# Interface changes in a minibinder against an Rv2179c-like exoribonuclease domain

The target was the 3'-5' exoribonuclease Rv2179c-like domain-containing protein from the FCB group.

Target sequence: MRNILIIDIETTGTKPGCKVLSIGAFGFNKEGQQVSFYERINPEQLAQEMFFDEDSTMEWWRKQDESVMLEAFGGEKGPAEVLSEFKQFFYKNFNPGRGSCKFTVWSCGIDFDFPILGELFARTGVSPLWKFWQQRDYRTIKELFPEVKANEGNVEKHNALEDAKAQMRGLRYFFGLQLAPAKSIQ

Starting binder sequence: MGYYETDEEHDKMMKEVKEGGGDIDLYAAIHRQKTLRRKLKRYKERLKELKKSGAPKEDIEETKNAIKRTKEYMKSNYKYIKKKLKEFRKAQQ

Folding the sequences together gives this model.
Amino acid sequence: MRNILIIDIETTGTKPGCKVLSIGAFGFNKEGQQVSFYERINPEQLAQEMFFDEDSTMEWWRKQDESVMLEAFGGEKGPAEVLSEFKQFFYKNFNPGRGSCKFTVWSCGIDFDFPILGELFARTGVSPLWKFWQQRDYRTIKELFPEVKANEGNVEKHNALEDAKAQMRGLRYFFGLQLAPAKSIQ
Amino acid sequence: MGYYETDEEHDKMMKEVKEGGGDIDLYAAIHRQKTLRRKLKRYKERLKELKKSGAPKEDIEETKNAIKRTKEYMKSNYKYIKKKLKEFRKAQQ
């Protein structure tokens, strides 16, 4: 596999403009090497930048194990610093500034992670790293092919990188089905 | 002084906020100050070890930069805690 990245985020809401607490990404770069990214974002600096919390999402966090909640809210770096690091990671591995962009970016689902990230990019002055037609929806694949979910494996930690890794295990299973040769036509 | 308060002082503040129904952001910020203080201690110890062992200058400079960044995060986080803790305590009246 190459030219593919799963992105997962942890947030304080479900709409663009909520805080992005962390960005996790896992995939295979243009050379076919396995690559990952994980950074947390300081929620106090996100609040200073006027990113909001949704009450229902914050209530969900209160119900999580204390260690899970403290991990998620423990980011130290500001959003501009984290996005600069993510941009550097992305350019190194996928080189989006060249003509033909052969990579795809995936999330579960594209109506959640990408719009929220898009607002974060815009408000921190980061230009889009991919075109909208390069976006792919892992949630749709999972619902069309129920065994994809079963092949994610067990994910006990609520962590954006570990979730992205699990999603990639499911997606690799899906692509393995598509690449399997037809043994018999009859 | 907020940068170097003891673990006991931080844990007492965390308990106060948790039991008083304080928000996650304040609770997590108090915990983050403890984590940063412990990280700062580890970086300072690592710097001493690197200098004593004659490590490459690049490794020493990298550790010095980590110390500087950690102190900057602690300063910013402390200001946030002081503001929010004051608001929380006023709301408990």

Every structure here was modelled rather than measured, and every verdict on binding is a prediction drawn from those models.

## Trial 1: I24M/H31N

Both changes fell in the binder's second helix, where Ile24 nestled among the target's Met58, Trp61, Arg62, Met69 and Phe73, and His31 lay against target Leu70. With I24M/H31N, the complex was predicted to form far less readily than with the starting design.

The variant could not be placed reliably on the target. A flexible methionine and a smaller, polar asparagine may both have suited this greasy surface poorly, but their effects could not be separated.

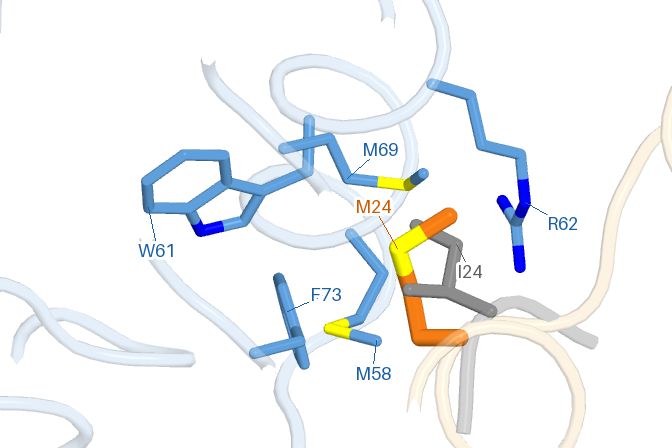
I24M, with the old side chain in gray, the new one in orange, and target Met58, Trp61, Arg62, Met69 and Phe73 in blue. Dashes in these pictures mark polar contacts in a single prediction; some don't hold up in repeat predictions, and the text doesn't count them.

## Trial 2: D25V/R32Y

On the same helix, Asp25 formed a salt bridge with target Lys19 but sat near the like-charged target Asp53. Binder Arg32 paired with the target's Glu44, hydrogen-bonded to its Phe73 backbone and leaned on its Glu76. The binder bearing D25V/R32Y underperformed the current lead by a wide predicted margin.

No dependable binding mode emerged. Removing a positive charge from between glutamates was a plausible cause, though the valine may have contributed.

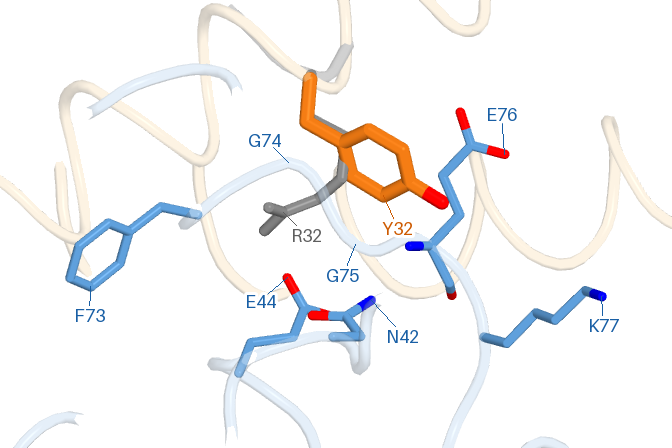
R32Y overlaid on the earlier design's pose, near target Glu44, Phe73 and Glu76.

## Trial 3: K39N/Y73W

Target Glu76 made a salt bridge with Lys39 of the binder's second helix and touched Tyr73 of the third. When K39N/Y73W was compared with the current lead, its modelled binding was judged far worse.

The complex was too uncertain to show new contacts. Asparagine could not supply lysine's charge or reach, and the bulkier tryptophan may also have been hard to accommodate.

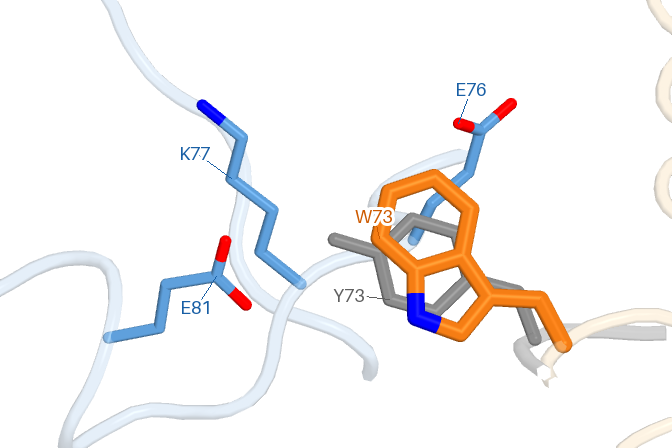
Y73W overlaid on the earlier design's pose, beside target Glu76, Lys77 and Glu81.

## Trial 4: R32A/Y80F

Binder Arg32 and Tyr80 converged on target Glu44, the arginine through its salt bridge and the tyrosine by packing from the third helix. Set against the current lead, R32A/Y80F was found to be far inferior in predicted binding.

Again there was no trustworthy placement. Alanine removed all of the arginine's side-chain bonding, whereas phenylalanine removed only a hydroxyl, so R32A was the likelier culprit, although it was not tested alone.

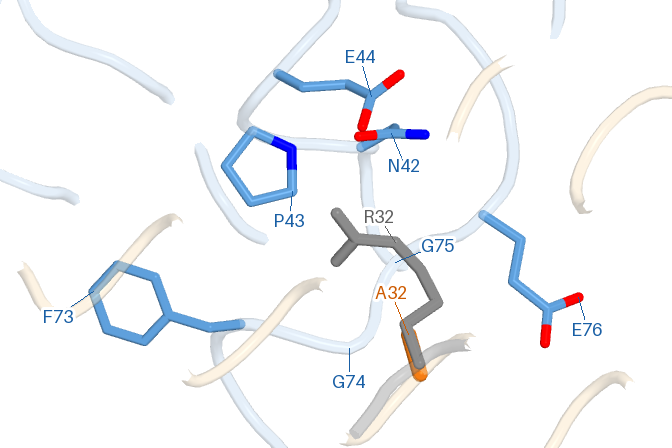
R32A overlaid on the earlier design's pose, with target Glu44, Phe73 and Glu76.

## Trial 5: M74K/S76N

In the binder's third helix, Ser76 hydrogen-bonded to target Glu44, while Met74 had no consistent partner on the target. The M74K/S76N changes greatly boosted predicted affinity, and this variant became the current lead.

Neither Lys74 nor Asn76 held a lasting contact with the target, so the contacts did not explain the gain. Extra positive charge may have complemented the acidic site at a distance, or the helix may have settled differently.

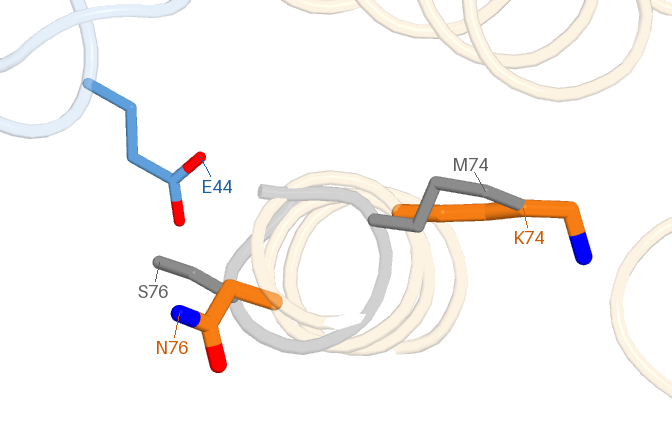
S76N and M74K, shown with target Glu44.

## Trial 6: T6S/D25T

Binder Thr6 lay in a loop and did not engage the target, while Asp25 was caught between attraction to target Lys19 and repulsion from target Asp53. For T6S/D25T, computed affinity rose relative to the current lead, and both changes were carried forward alongside M74K/S76N.

Ser6 likewise found no partner, and Thr25 only grazed the target's Glu44, Asp53, Met58 and Phe73. Relief of the repulsion probably outweighed the lost salt bridge, although a contribution from Ser6 could not be excluded.

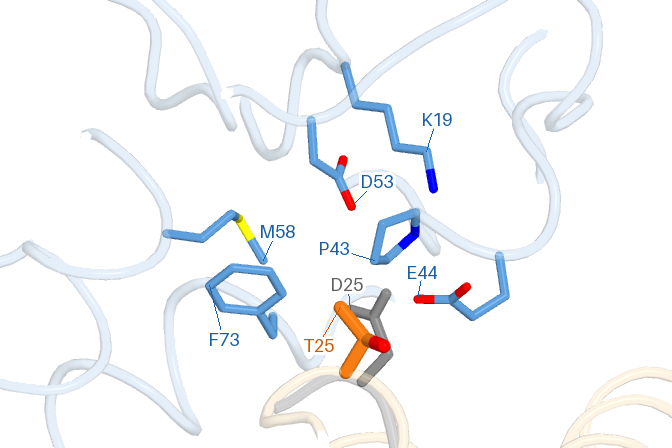
D25T among target Lys19, Glu44, Asp53, Met58 and Phe73.

## Trial 7: Y27Q/Y73A

Tyr27, on the binder's second helix, lay across the target's Glu66, Met69 and Leu70 and hydrogen-bonded to that glutamate. Binder Tyr73 by now rested on target Glu76 and Lys77 and hydrogen-bonded to target Glu81. With Y27Q/Y73A, the complex was expected to form far less readily.

Gln27 merely brushed the old partners, and Ala73 made no stable contact. Each tyrosine had combined a broad ring with a polar tip, and losing these at separate patches probably accounted for the drop.

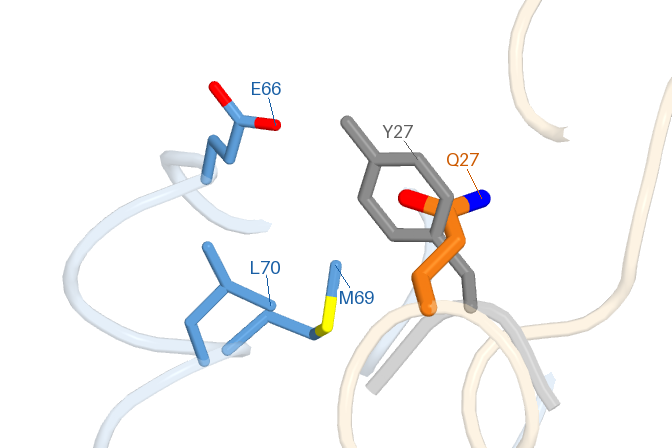
Y27Q facing target Glu66, Met69 and Leu70.

## Trial 8: L36Y/Y73I

Leu36, on the binder's second helix, shared target Glu76 with binder Tyr73, which also reached target Lys77 and Glu81. In the prediction, the binder bearing L36Y/Y73I badly underperformed the current lead.

Tyr36 still lay against Glu76, but Ile73 lost hold of the target. Elsewhere, binder Arg32 lost a hydrogen bond to the target's Gly75 backbone, and binder Asp23 approached the like-charged target Asp53. Gains such as a bond from the binder's Gly22 backbone to target Arg62 apparently could not offset these costs.

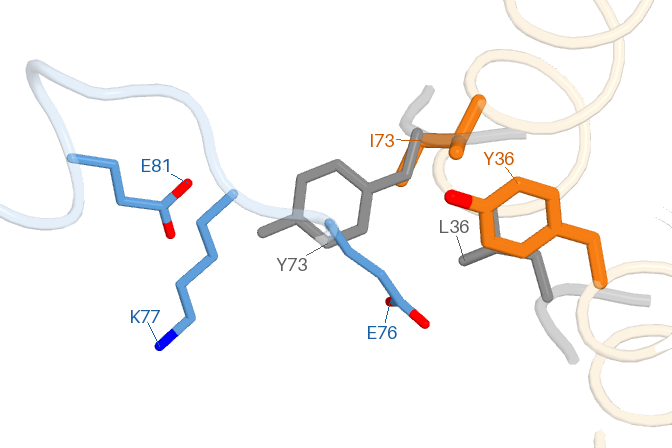
Y73I and L36Y beside target Glu76, Lys77 and Glu81.

## Trial 9: T25R/L36R

Binder Thr25 made only glancing contacts around target Asp53 and Met58, and binder Leu36 rested on target Glu76. Compared with the current lead, T25R/L36R was judged worse in modelled binding.

Arg25 did form a salt bridge with Asp53 and pressed against Met58, but Arg36 only skimmed the target's Asn42, Gly75 and Glu76. Binder Arg32 gained packing against target Pro43 and Glu44 while losing its Gly75 bond, and binder Tyr73 left target Lys77. The new ion pair seemingly did not repay that disturbance.

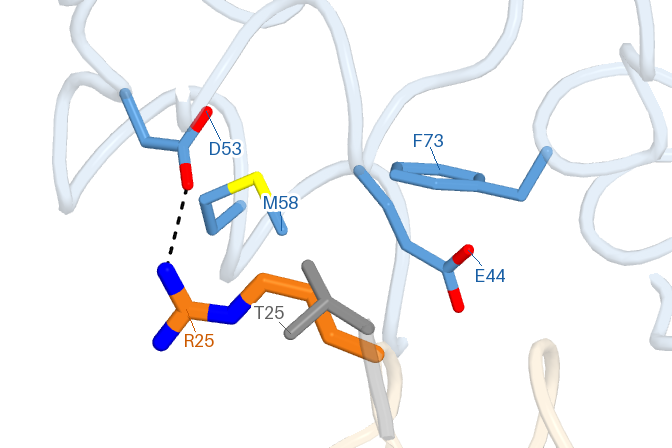
T25R with target Glu44, Asp53, Met58 and Phe73.

## Trial 10: T25M/L36F

The binder's lightly engaged Thr25 and its Leu36, which lay on target Glu76, were next exchanged for larger hydrophobic residues. Set against the current lead, T25M/L36F showed inferior predicted binding.

Met25 settled against target Pro43 and Phe73, and Phe36 kept the Glu76 contact. However, binder Arg32, now touching target Gly74, again lost its Gly75 bond, and binder Tyr73 again left target Lys77. Added bulk may have displaced contacts worth more than those it made.

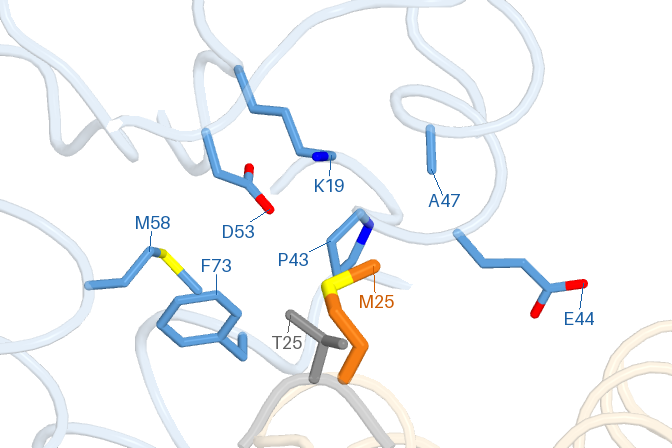
T25M near target Pro43, Asp53, Met58 and Phe73.

## Trial 11: H31T/Y80K

Binder His31 covered target Leu70, and binder Tyr80 now hydrogen-bonded to target Glu44 as well as lying against it. The H31T/Y80K changes severely compromised predicted affinity.

The modelling gave no convincing arrangement of the two chains. A lysine near a glutamate looked attractive on paper, but any such attraction apparently failed to make up for removing one or both rings.

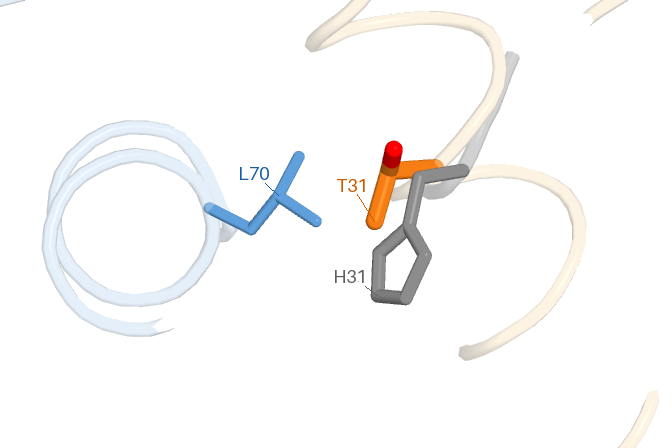
H31T overlaid on the earlier design's pose, next to target Leu70.

## Trial 12: I24V/L36K

In the current lead, Ile24 fitted against the target's Met58, Arg62 and Phe73, and Leu36 against its Glu76. For I24V/L36K, computed affinity fell sharply.

Val24 kept Arg62 and Phe73 but traded Met58 for target Met69. Lys36 formed a salt bridge with Glu76 while binder Lys39 lost its own, so the ion pair had simply moved. The contacts with target Gly75 and Lys77 also went, and binder Asp23 neared target Asp53. The shorter valine and competition between lysines could each have contributed.

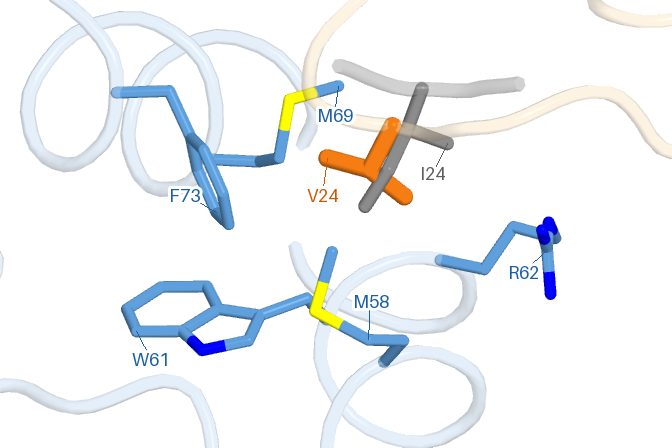
I24V among target Met58, Trp61, Arg62, Met69 and Phe73.

## Trial 13: R32E/L36F

Arg32 of the current lead hydrogen-bonded to the target's Asn42 and to its backbone at Phe73 and Gly75, and joined binder Leu36 against target Glu76. With R32E/L36F, the complex was predicted to form far less readily.

The binder shifted, and neither new residue stayed in contact with the target. Phe36 had reached Glu76 in trial 10, which pointed toward Glu32 as the cause. A carboxylate could not donate arginine's hydrogen bonds and was probably repelled by the nearby acids.

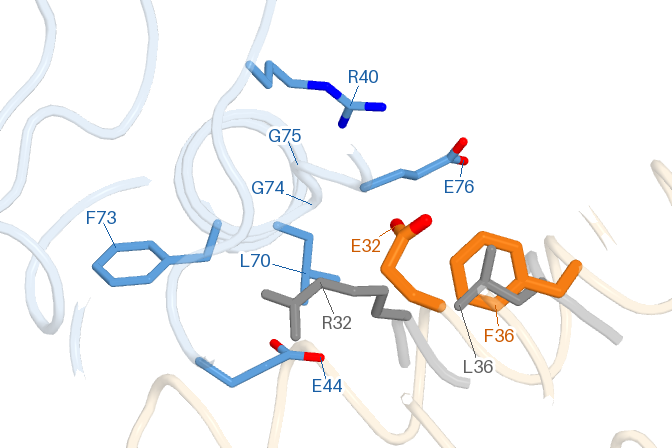
R32E and L36F with target Glu44, Phe73, Gly75 and Glu76.

## Trial 14: A28K/Y80N

Ala28, on the binder's second helix, sat against target Phe73, while binder Tyr80 held target Glu44. The binder bearing A28K/Y80N was predicted to fall far short of the current lead.

No reliable complex was obtained. A spot where a methyl group already met the target probably had little room for lysine, and asparagine was unlikely to reproduce the tyrosine's reach.

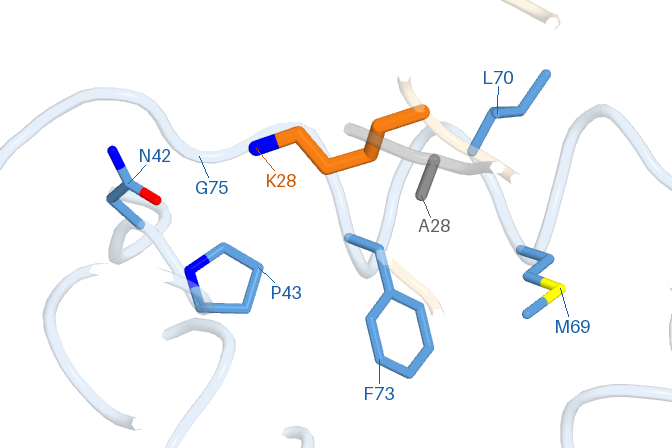
A28K near target Met69, Leu70 and Phe73.

## Trial 15: R32E/Y80I

These changes replaced binder Arg32, with its bonds to the target's Asn42 and backbone, and binder Tyr80, the partner of target Glu44. Weighed against the current lead, R32E/Y80I was judged far worse in computed binding.

Its position on the target was left unresolved. The outcome matched every other replacement of Arg32 or Tyr80, suggesting that both mattered, although neither had been changed alone.

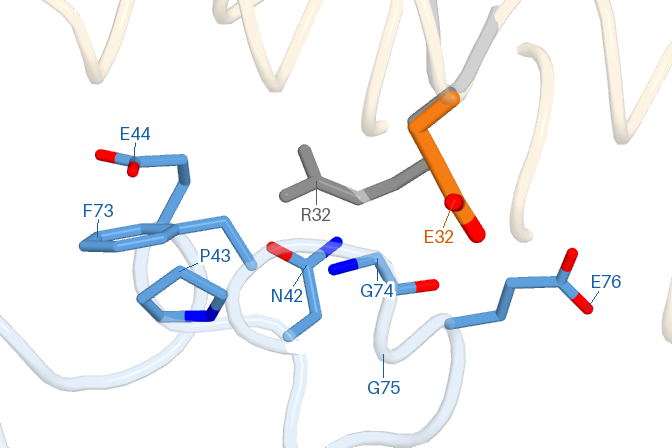
R32E overlaid on the earlier design's pose, with target Asn42, Glu44, Phe73, Gly75 and Glu76.

## Trial 16: Y27I/T35Y

Binder Tyr27 spanned the target's Glu66, Met69 and Leu70, while Thr35, two turns along the same helix, scarcely reached target Glu76. Set beside the current lead, Y27I/T35Y was found far inferior in modelled binding.

Ile27 lost the hydrogen bond to Glu66 and only grazed Met69 and Leu70, and Tyr35 made just marginal contact with target Arg40 and Glu76. Together with trial 7, this suggested that neither polarity nor hydrophobicity alone could stand in for Tyr27.

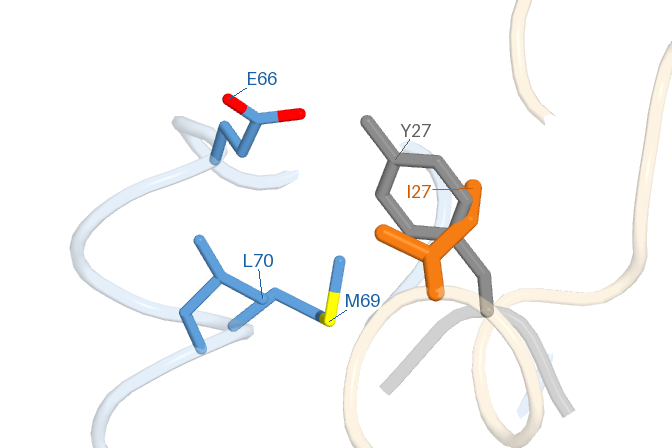
Y27I facing target Glu66, Met69 and Leu70.

## Trial 17: G21N/Y73R

Gly21, in a binder loop, had no regular target contact, whereas binder Tyr73 touched the target's Glu76 and Lys77 and bonded to its Glu81. The G21N/Y73R changes left predicted affinity about level, and the current lead was kept.

Arg73 lay along Glu76 and formed a salt bridge with Glu81. Asn21 brushed target Arg62, which also gained a hydrogen bond from the binder's Gly22 backbone. Unlike alanine or isoleucine, arginine seemed to have the reach and polar tip to do the tyrosine's job, though the loop's gain may have masked a cost.

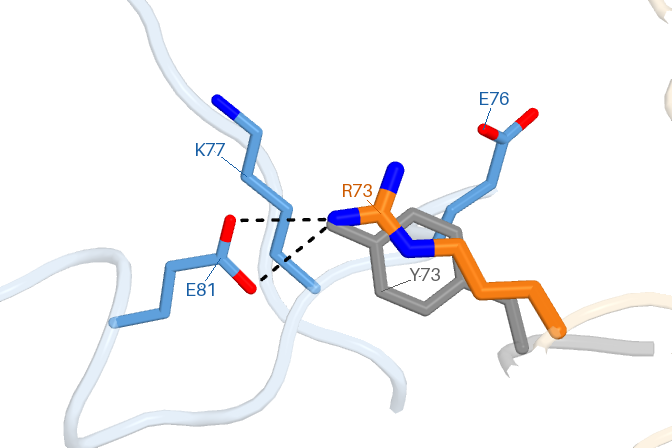
Y73R beside target Glu76, Lys77 and Glu81.

## The final design and what the target wants

The best design came from trial 6 and carried T6S/D25T/M74K/S76N. Its predicted binding was far better than that of the starting design, and its interface was modelled with confidence.

Final binder sequence: MGYYESDEEHDKMMKEVKEGGGDITLYAAIHRQKTLRRKLKRYKERLKELKKSGAPKEDIEETKNAIKRTKEYKKNNYKYIKKKLKEFRKAQQ

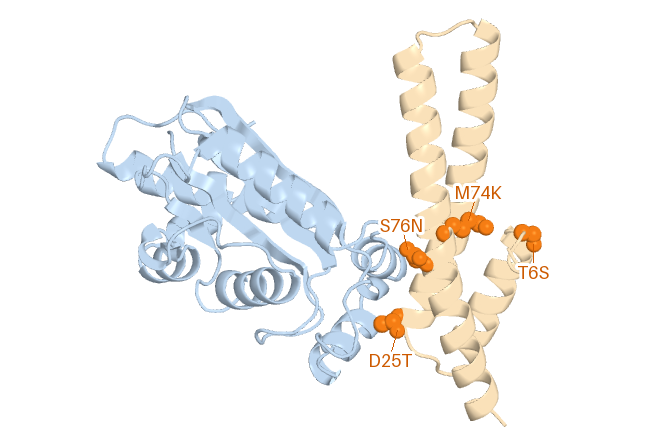
The whole final complex, with the target in pale blue, the binder in pale orange, and side chains that differ from the start as orange spheres.

The predictions favored a binder whose second helix fitted closely against the target's hydrophobic patch. That meant isoleucine at binder position 24 against target Met58, Arg62 and Phe73, a small alanine at 28 over Phe73, and a histidine ring at 31 on target Leu70. A tyrosine at 27 covered target Met69 and Leu70 and bonded to target Glu66, which also paired with binder Lys18.

Around the target's acidic loops, they favored hydrogen-bond donors and well-placed positive charge. Binder Arg32 gripped the target's Asn42 and backbone, binder Leu36 and Lys39 met target Glu76, and binder Tyr80 held target Glu44. Binder position 73 suited a long donor able to reach target Glu81, either tyrosine or apparently arginine, and position 25 did best with a small, neutral threonine. Binder Lys74 and Asn76 were favored as a pair, for reasons the contacts did not reveal.

Because the changes came in pairs, these individual preferences remained inferences. The predictions argued against acidic residues at binder positions 25 and 32, against shortening the interface tyrosines, and against extra bulk at 25, 28 or 36. Even a new salt bridge or hydrophobic contact brought no predicted benefit when it came with the loss of the binder's hold on target Gly75 and Lys77.